How does a helical minibinder hold on to a surface where small nonpolar side chains lie among charges, amides and exposed loop backbone? That is the problem at this site on a DUF306 domain-containing protein from Comamonadaceae, where a helix and its neighboring loops offer all of these together.

Target sequence: MRSFARHIALPVLATAALLTTLTGCGSGISLDEPIEGPVWRLAQLGDEPIAPGGDAQIQFDRSSGRVSGSGGCNRVSGTFTRSGITLKIGQLASTRMACADPVRGANEAQFLSALQSTTSYSLAPGRLALLDASGRTVATLSSGNR

Starting binder: DLRELRQILRELQNSRNMSQEQRMRIVERLIRIVERLLRQFRNKQSPEARQIRRNLRHLLRYLQEMQETGLISRFYLIVMAEYMIKVVRNQ

Folding the sequences together gives this model.
């Protein structure tokens, strides 16, 4: 009975403190967090905000290598590849529904164009920036996971 | 309306660092133009006129939301101005 209590209390406390210290003292460096999994909702096109009521979104699926979602009017899907910060999205297939108005139509077209021009990305907690070949931000997306 | 819309479009295209106040003034100018266009199309009965009124009502709702929220997209303002220029030119 005493041996059981001694070895449980002492090693567990020391191990937890060490692991907590390393985790808690994490350098603030965000290691390569995967973009796959979360639903990424469009928040900006280039550096411009999205007007209220925008609902374009995408999700990357690691197991299938496919990206899917909505441009706001139409469902969209395609393939993607990711290596380090390099991101390439293949040709997107979309449905052909008419958009409700010219603003929704232009927003969808610009979003799909931003996806097609993406060559790399920058990731922060709950935030994904898509970059073109010149390093310019073409879209910024947010996730509800954070 | 055409001359004012073209001026608005030039202002939007020529300023990359447009201030919030400048954006709001453009929103207010576009609201007035949309309201005038809606009056011009009020009694027109063609299918094209009904589509134009529907589009203009949507644009007005977007502009009013921008005014209320302060979230003003320069991209949306450009798209709206271009559309209204097309409407005015086809009169």
């Amino acid at each position: 009975m005493r041996s059981f209590a001694r070895h449980i209390a002492l090693p567990v406390l020391a191990t937890a403190a060490l692991l907590t210290t390393l985790t808690g003292c994490g350098s603030g460096i965000s290691l390569d967090e995967p973009i796959e999994g979360p639903v990424w909702r469009l928040a900006q096109l280039g550096d411009e905000p999205i007007a209220p009521g925008g609902d374009a979104q995408i999700q990357f699926d690691r197991s299938s290598g496919r990206v899917s979602g909505s441009g706001g009017c139409n469902r969209v899907s395609g393939t993607f590849t990711r290596s380090g910060i390099t991101l390439k999205i293949g040709q997107l297939a979309s449905t052909r529904m008419a958009c409700a108005d010219p603003v929704r139509g232009a927003n969808e077209a610009q979003f799909l164009s931003a996806l097609q021009s993406t060559t790399s990305y920058s990731l922060a907690p709950g935030r994904l920036a898509l970059l073109d070949a010149s390093g310019r931000t073409v879209a910024t997306l947010s996730s509800g996971n954070r | 309306d055409l001359r004012e819309l073209r001026q608005i479009l030039r202002e939007l295209q020529n300023s990359r660092n447009m201030s919030q106040e400048q954006r709001m003034r453009i929103v207010e100018r576009l609201i007035r133009i949309v309201e005038r266009l809606l009056r011009q199309f009020r009694n027109k009965q063609s299918p094209e006129a009904r589509q134009i009124r529907r589009n203009l009502r949507h644009l007005l709702r977007y502009l009013q939301e921008m005014q209320e929220t302060g979230l003003i997209s320069r991209f949306y303002l450009i798209v709206m101005a271009e559309y209204m220029i097309k409407v005015v030119r086809n009169q």

Every structure and binding outcome here is a prediction, unsupported by experiment. Each candidate is made from the best design so far, called the parent.

## L59V

Binder L59, on helix 3, only grazes target P102 and V103. What happens if it shrinks to valine?

The substitution is predicted to weaken binding greatly, leaving no reliable pose. So faint a contact hardly explains this, though valine's shorter reach and lower helix propensity may contribute.

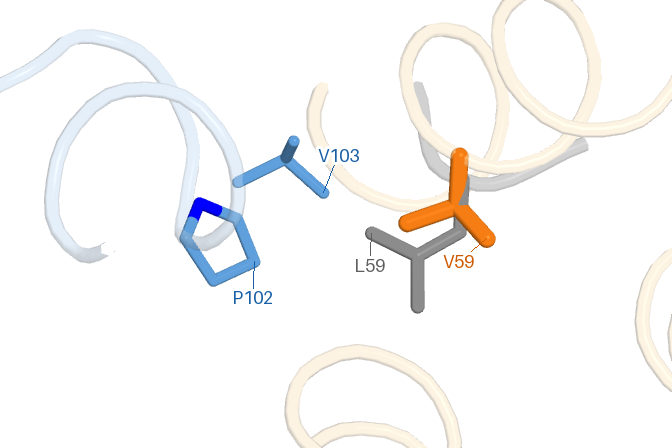
L59V beside target P102 and V103, with the old side chain gray, the new one orange and target residues blue. These views use one predicted model apiece and draw its polar contacts as dashes; the discussion ignores those that don't recur across predictions.

## H58N/Y76A/V79A/M80E

Binder H58 hydrogen-bonds to target A100 and D101, and Y76 to target N107, while Y76, V79 and M80 all lean against target V103. How do these four substitutions fare?

The candidate is far inferior by the score and cannot be placed with confidence. Trimming two side chains and adding a charge probably dismantles the nonpolar cover over V103, though no substitution is isolated.

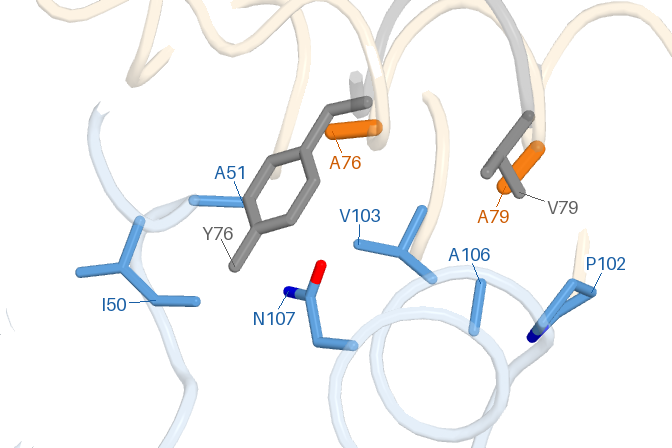
Y76A/V79A near target A51, V103, A106 and N107.

## R23A/E65P/S73G/F75L

Binder R23 forms a salt bridge with target E48, and E65 brushes target P52. S73 hydrogen-bonds to the target's P49 backbone, and F75 rests on its A106, N107 and Q110. What follows from replacing all four?

Predicted binding weakens sharply, and the pose becomes uncertain. A lost charge pair, a lost ring and a proline within helix 3 are all plausible causes.

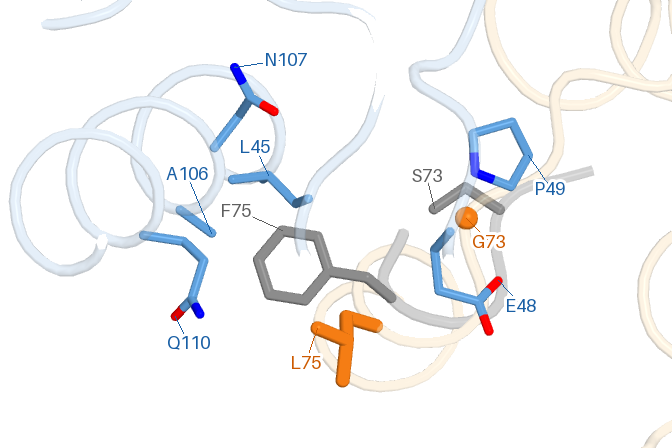
F75L/S73G overlaid on the parent's pose, near target P49, A106, N107 and Q110.

## R74P/Y76R

Binder R74 holds target E48 by a salt bridge and a backbone hydrogen bond, while Y76 meets target A51, V103 and N107. What do proline and arginine do here?

This candidate is predicted to bind more weakly. P74 scarcely reaches E48, and R76 keeps only V103. Binder S73 and F75 gain hydrogen bonds to E48, but these apparently cannot offset the losses, which include R23's salt bridge.

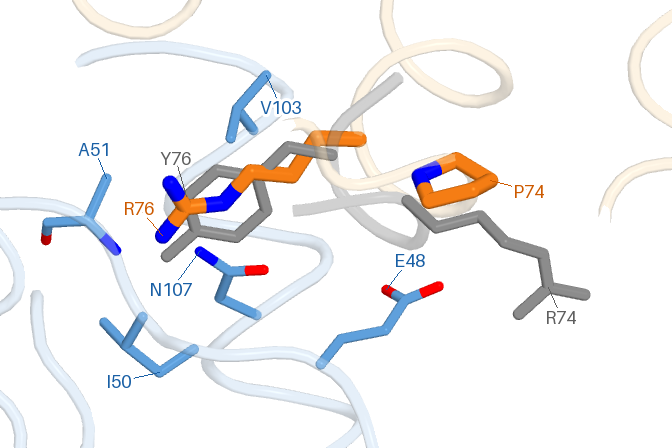
Y76R/R74P with target E48, A51, V103 and N107.

## Y62F

Binder Y62 hydrogen-bonds to target D101 and R104 and lies against target V103. Does removing its hydroxyl matter?

In this parent it is predicted to weaken binding severely, with no dependable complex emerging. Those hydrogen bonds may be what positions helix 3 here.

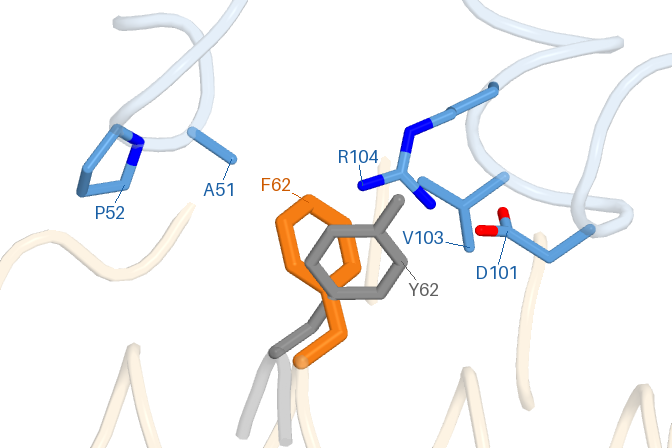
Y62F beside target D101, V103 and R104.

## L59K/Y83F

Binder L59 sits at the edge of target P102 and V103, and binder Y83 presses on P102. What comes of adding a charge at one and removing a hydroxyl at the other?

The pair is much inferior by the score, with no trustworthy pose. Lysine probably suits that nonpolar patch poorly, but Y83F could share the blame.

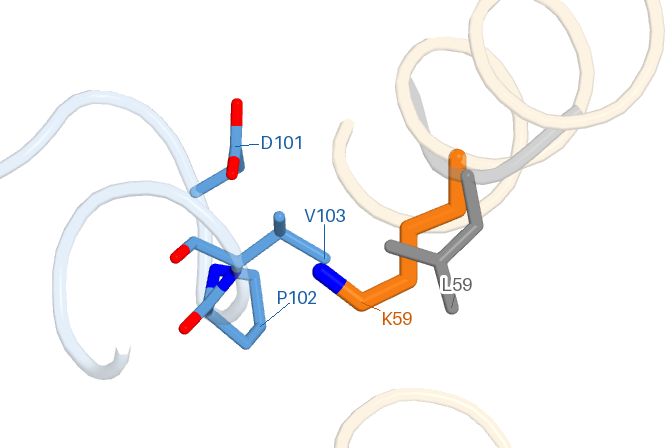
L59K superimposed on the parent's pose, near target D101, P102 and V103.

## E82Q

Binder E82, on helix 4, makes no lasting contact with the target. Does neutralizing it change anything?

Predicted binding is essentially unchanged. Q82 also stays clear of the target, so this charge seems unimportant. The starting design remains the parent.

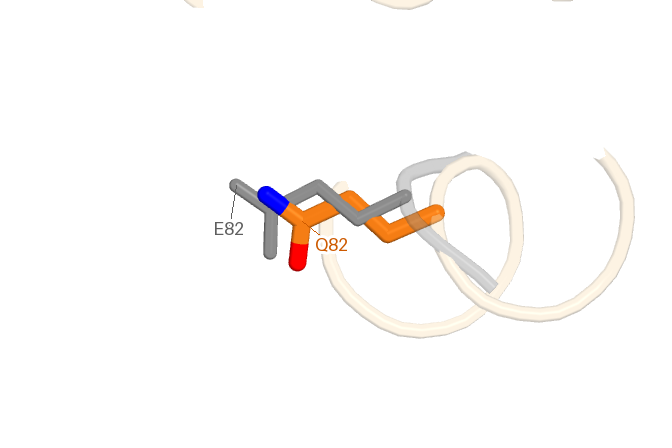
E82Q, with no target residue close enough to draw.

## N55R/Y62M

Binder N55 touches target P102, and Y62 engages target D101, V103 and R104. How do two long, flexible side chains compare?

They are predicted to weaken binding markedly, and no convincing arrangement is found. Methionine lacks both tyrosine's hydroxyl and its ring, which may suffice to explain this, although arginine's part is unknown.

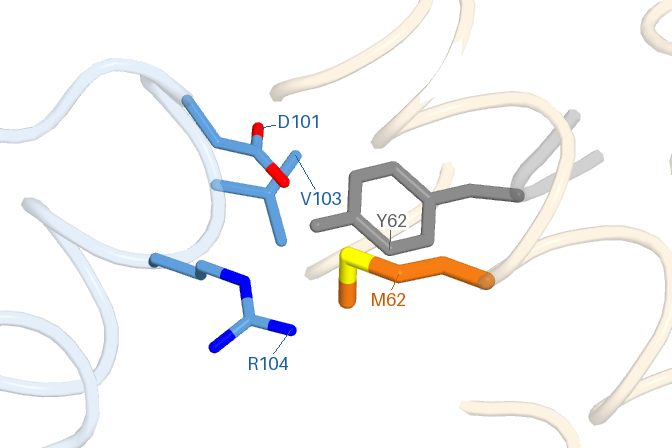
Y62M facing target D101, V103 and R104.

## S15N/R50Q/L59F/Y62F

Binder S15 and R50 have no steady target partners. L59 skims target P102 and V103, and Y62 hydrogen-bonds to target D101 and R104. What does this combination do?

It is predicted to bind more tightly, and all four substitutions carry forward. F59 now sits firmly on P102 and V103, and F62 contacts target A51, D101, V103 and R104, although binder H58 loses its hydrogen bond to D101.

Y62F alone was costly, so context matters. Perhaps the added ring at 59 supplies enough packing to make the hydroxyl dispensable, but the two remote substitutions cannot be ruled out.

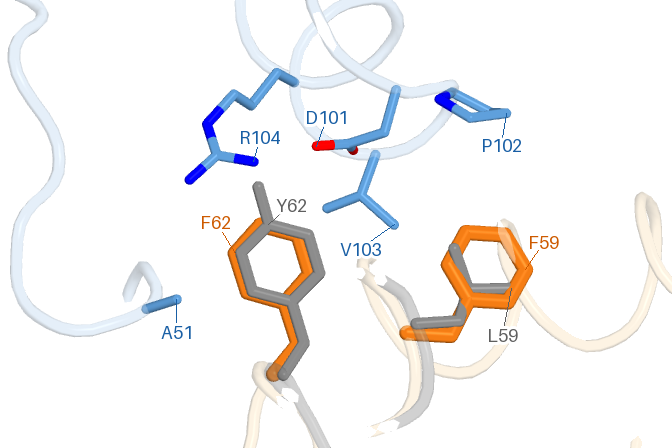
Y62F/L59F with target A51, D101, P102, V103 and R104.

## L71Y/R74K

Binder loop residue L71 lightly touches target P49, and R74 pairs with target E48. What if the first becomes aromatic and the second takes a different positive group?

The result is far inferior by the score. Y71 reaches target P52, while K74 keeps the backbone hydrogen bond to E48 but loses the salt bridge. Arginine's broad guanidinium may fit this carboxylate better, though the tyrosine could also carry a cost.

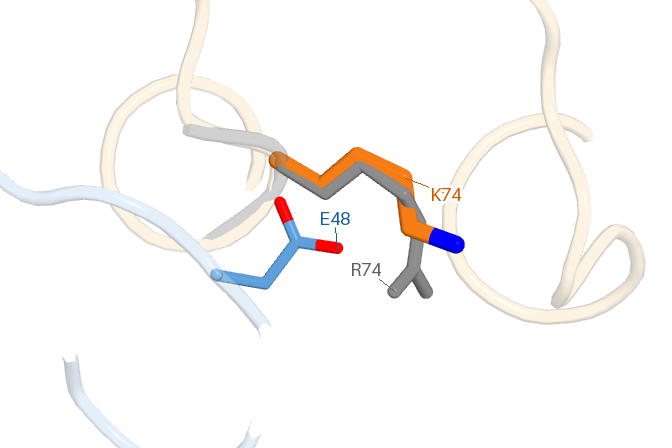
R74K next to target E48.

## I31M

Binder I31, on helix 2, has no persistent target contact. What does methionine do there?

It is predicted to strengthen binding and joins the parent. M31 makes no steady contact either, so the interface offers no explanation. Altered packing within the binder is one possibility.

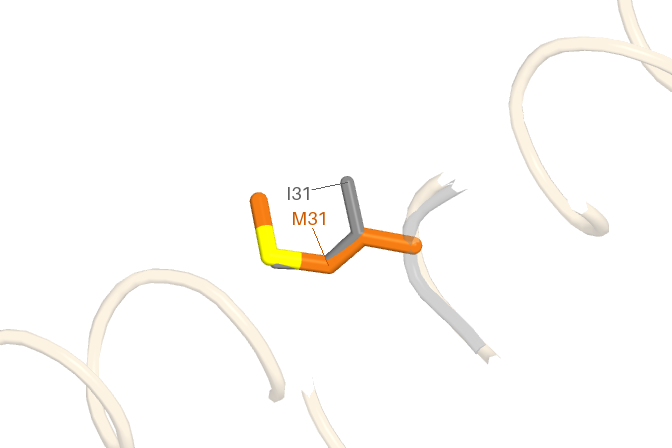
I31M, with no target residue near enough to show.

## F75G

Binder F75 now spans target L45, A106, N107 and Q110. What happens without its side chain?

The candidate is predicted to bind far more weakly and has no well-defined pose. Glycine removes a broad packing surface and may also loosen helix 4.

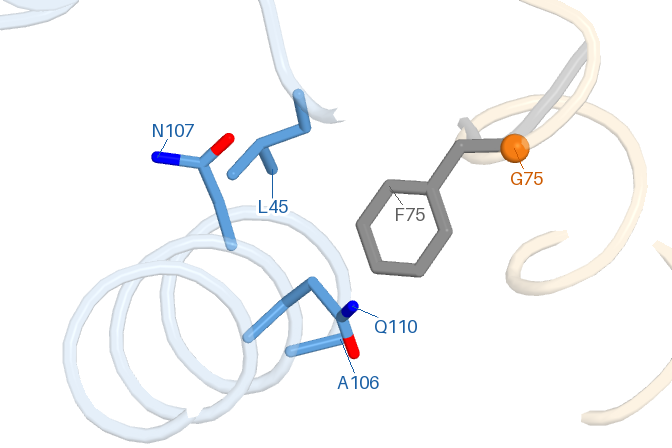
F75G laid onto the parent's pose, beside target L45, A106, N107 and Q110.

## R23Q/F62L/I72M/R74E

Binder R23 and R74 both form salt bridges with target E48. I72 grazes target E48 and P49, and F62 covers target D101, V103 and R104. Where do these substitutions lead?

They are predicted to weaken binding greatly. Q23, M72 and E74 make no steady target contact, and L62 retains only V103. Placing an acid near E48 and losing the ring at 62 probably both hurt, despite new binder contacts with target A100.

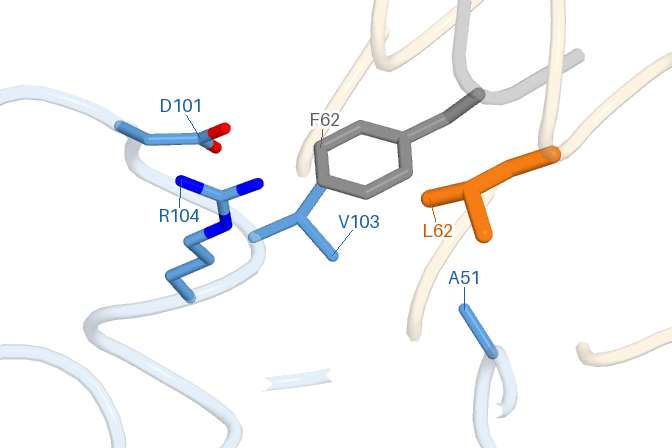
F62L near target A51, D101, V103 and R104.

## F75R

Binder F75 lies across target L45, A106, N107 and Q110, a partly polar surface. How does arginine fare there?

It is much inferior by the score. R75 hydrogen-bonds to Q110 but gives up the other partners, and binder R23 loses its salt bridge to target E48. The new polar bond seems a poor exchange for a ring's coverage.

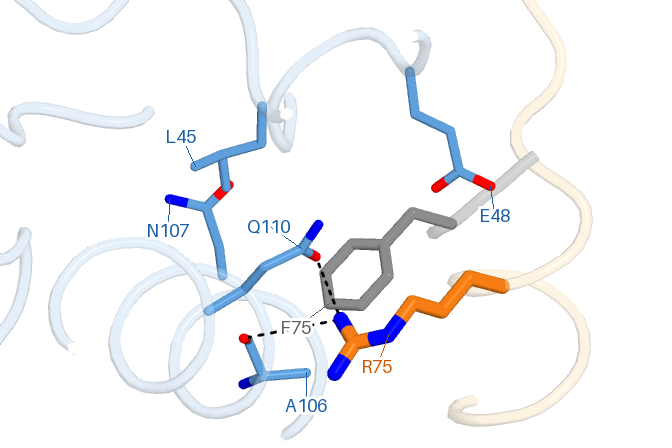
F75R with target L45, E48, A106, N107 and Q110.

## F59Y/I72P/F75Q/Y76Q

Binder F59 rests on target P102 and V103, and I72 brushes target E48 and P49. F75 covers the patch around target A106, and Y76 meets target I50, V103 and N107. What do a more polar face and a loop proline bring?

Predicted binding weakens drastically, and the binder cannot be reliably positioned. Losing the ring at 75 is a reasonable suspect, but any of the four may contribute.

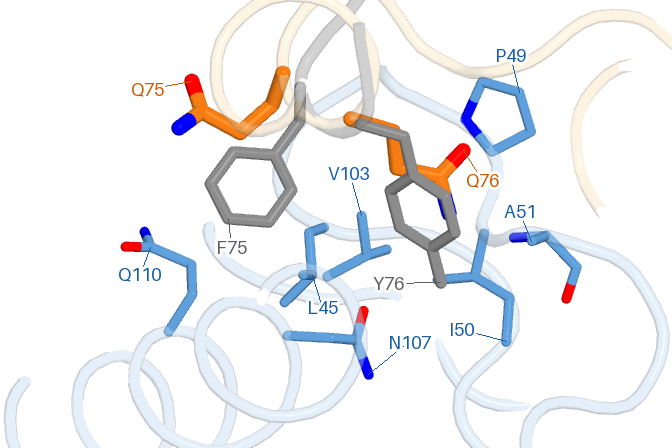
Y76Q/F75Q overlaid on the parent's pose, near target L45, I50, V103, N107 and Q110.

## F75Y/Y76N

Binder F75 contacts target L45, A106, N107 and Q110, while Y76 contacts target I50, V103 and N107. What if one ring gains a hydroxyl and the other becomes a small amide?

The pair is superior by the score and is kept. Y75 stays against A106 and Q110 and adds a hydrogen bond to the A106 backbone. N76 touches V103 and hydrogen-bonds to N107. Elsewhere, binder E65 gains contact with target A51, and S73 loses its bond to target P49. Adding polar bonds while retaining the ring at 75 is the likely benefit, though neither substitution is tested alone.

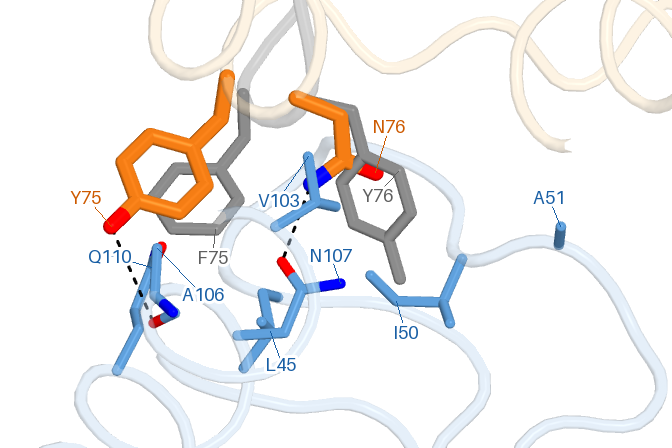
F75Y/Y76N with target V103, A106, N107 and Q110.

## What this target wants

The best design carries S15N/I31M/R50Q/L59F/Y62F/F75Y/Y76N. It is predicted to bind far more tightly than the starting design, with a confidently modelled interface.

Final binder: DLRELRQILRELQNNRNMSQEQRMRIVERLMRIVERLLRQFRNKQSPEAQQIRRNLRHFLRFLQEMQETGLISRYNLIVMAEYMIKVVRNQ

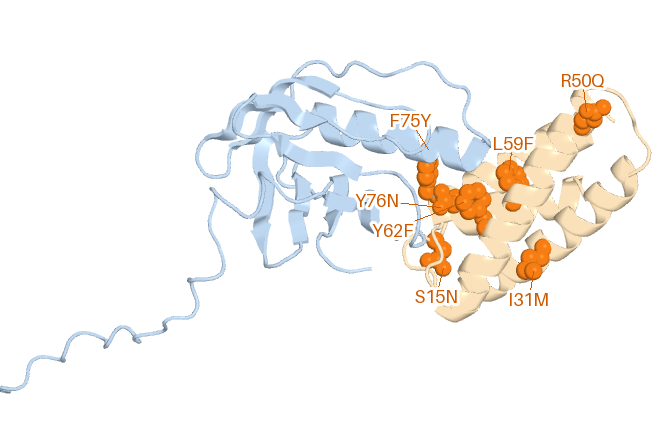
The final complex, with the target pale blue, the binder pale orange and side chains that differ from the start as orange spheres.

The predictions favor a largely nonpolar cover over target P102 and V103, built from binder F59, F62, V79, M80 and Y83, with N55 and H58 alongside. Position 62 does best as an aromatic, but phenylalanine is favored only with the set of substitutions that includes L59F.

On the flanks, they favor arginines at binder 23 and 74 to pair with target E48, and a ring at 75 against target A106 and Q110. Beside Y75, position 76 can be a small amide that hydrogen-bonds to target N107. Methionine at binder 31 is also preferred, for no evident interface reason.

They disfavor shrinking binder 59 or removing the ring at 75. On the less direct evidence of combined substitutions, they also argue against introducing charges near target V103 or giving up the salt bridges to target E48.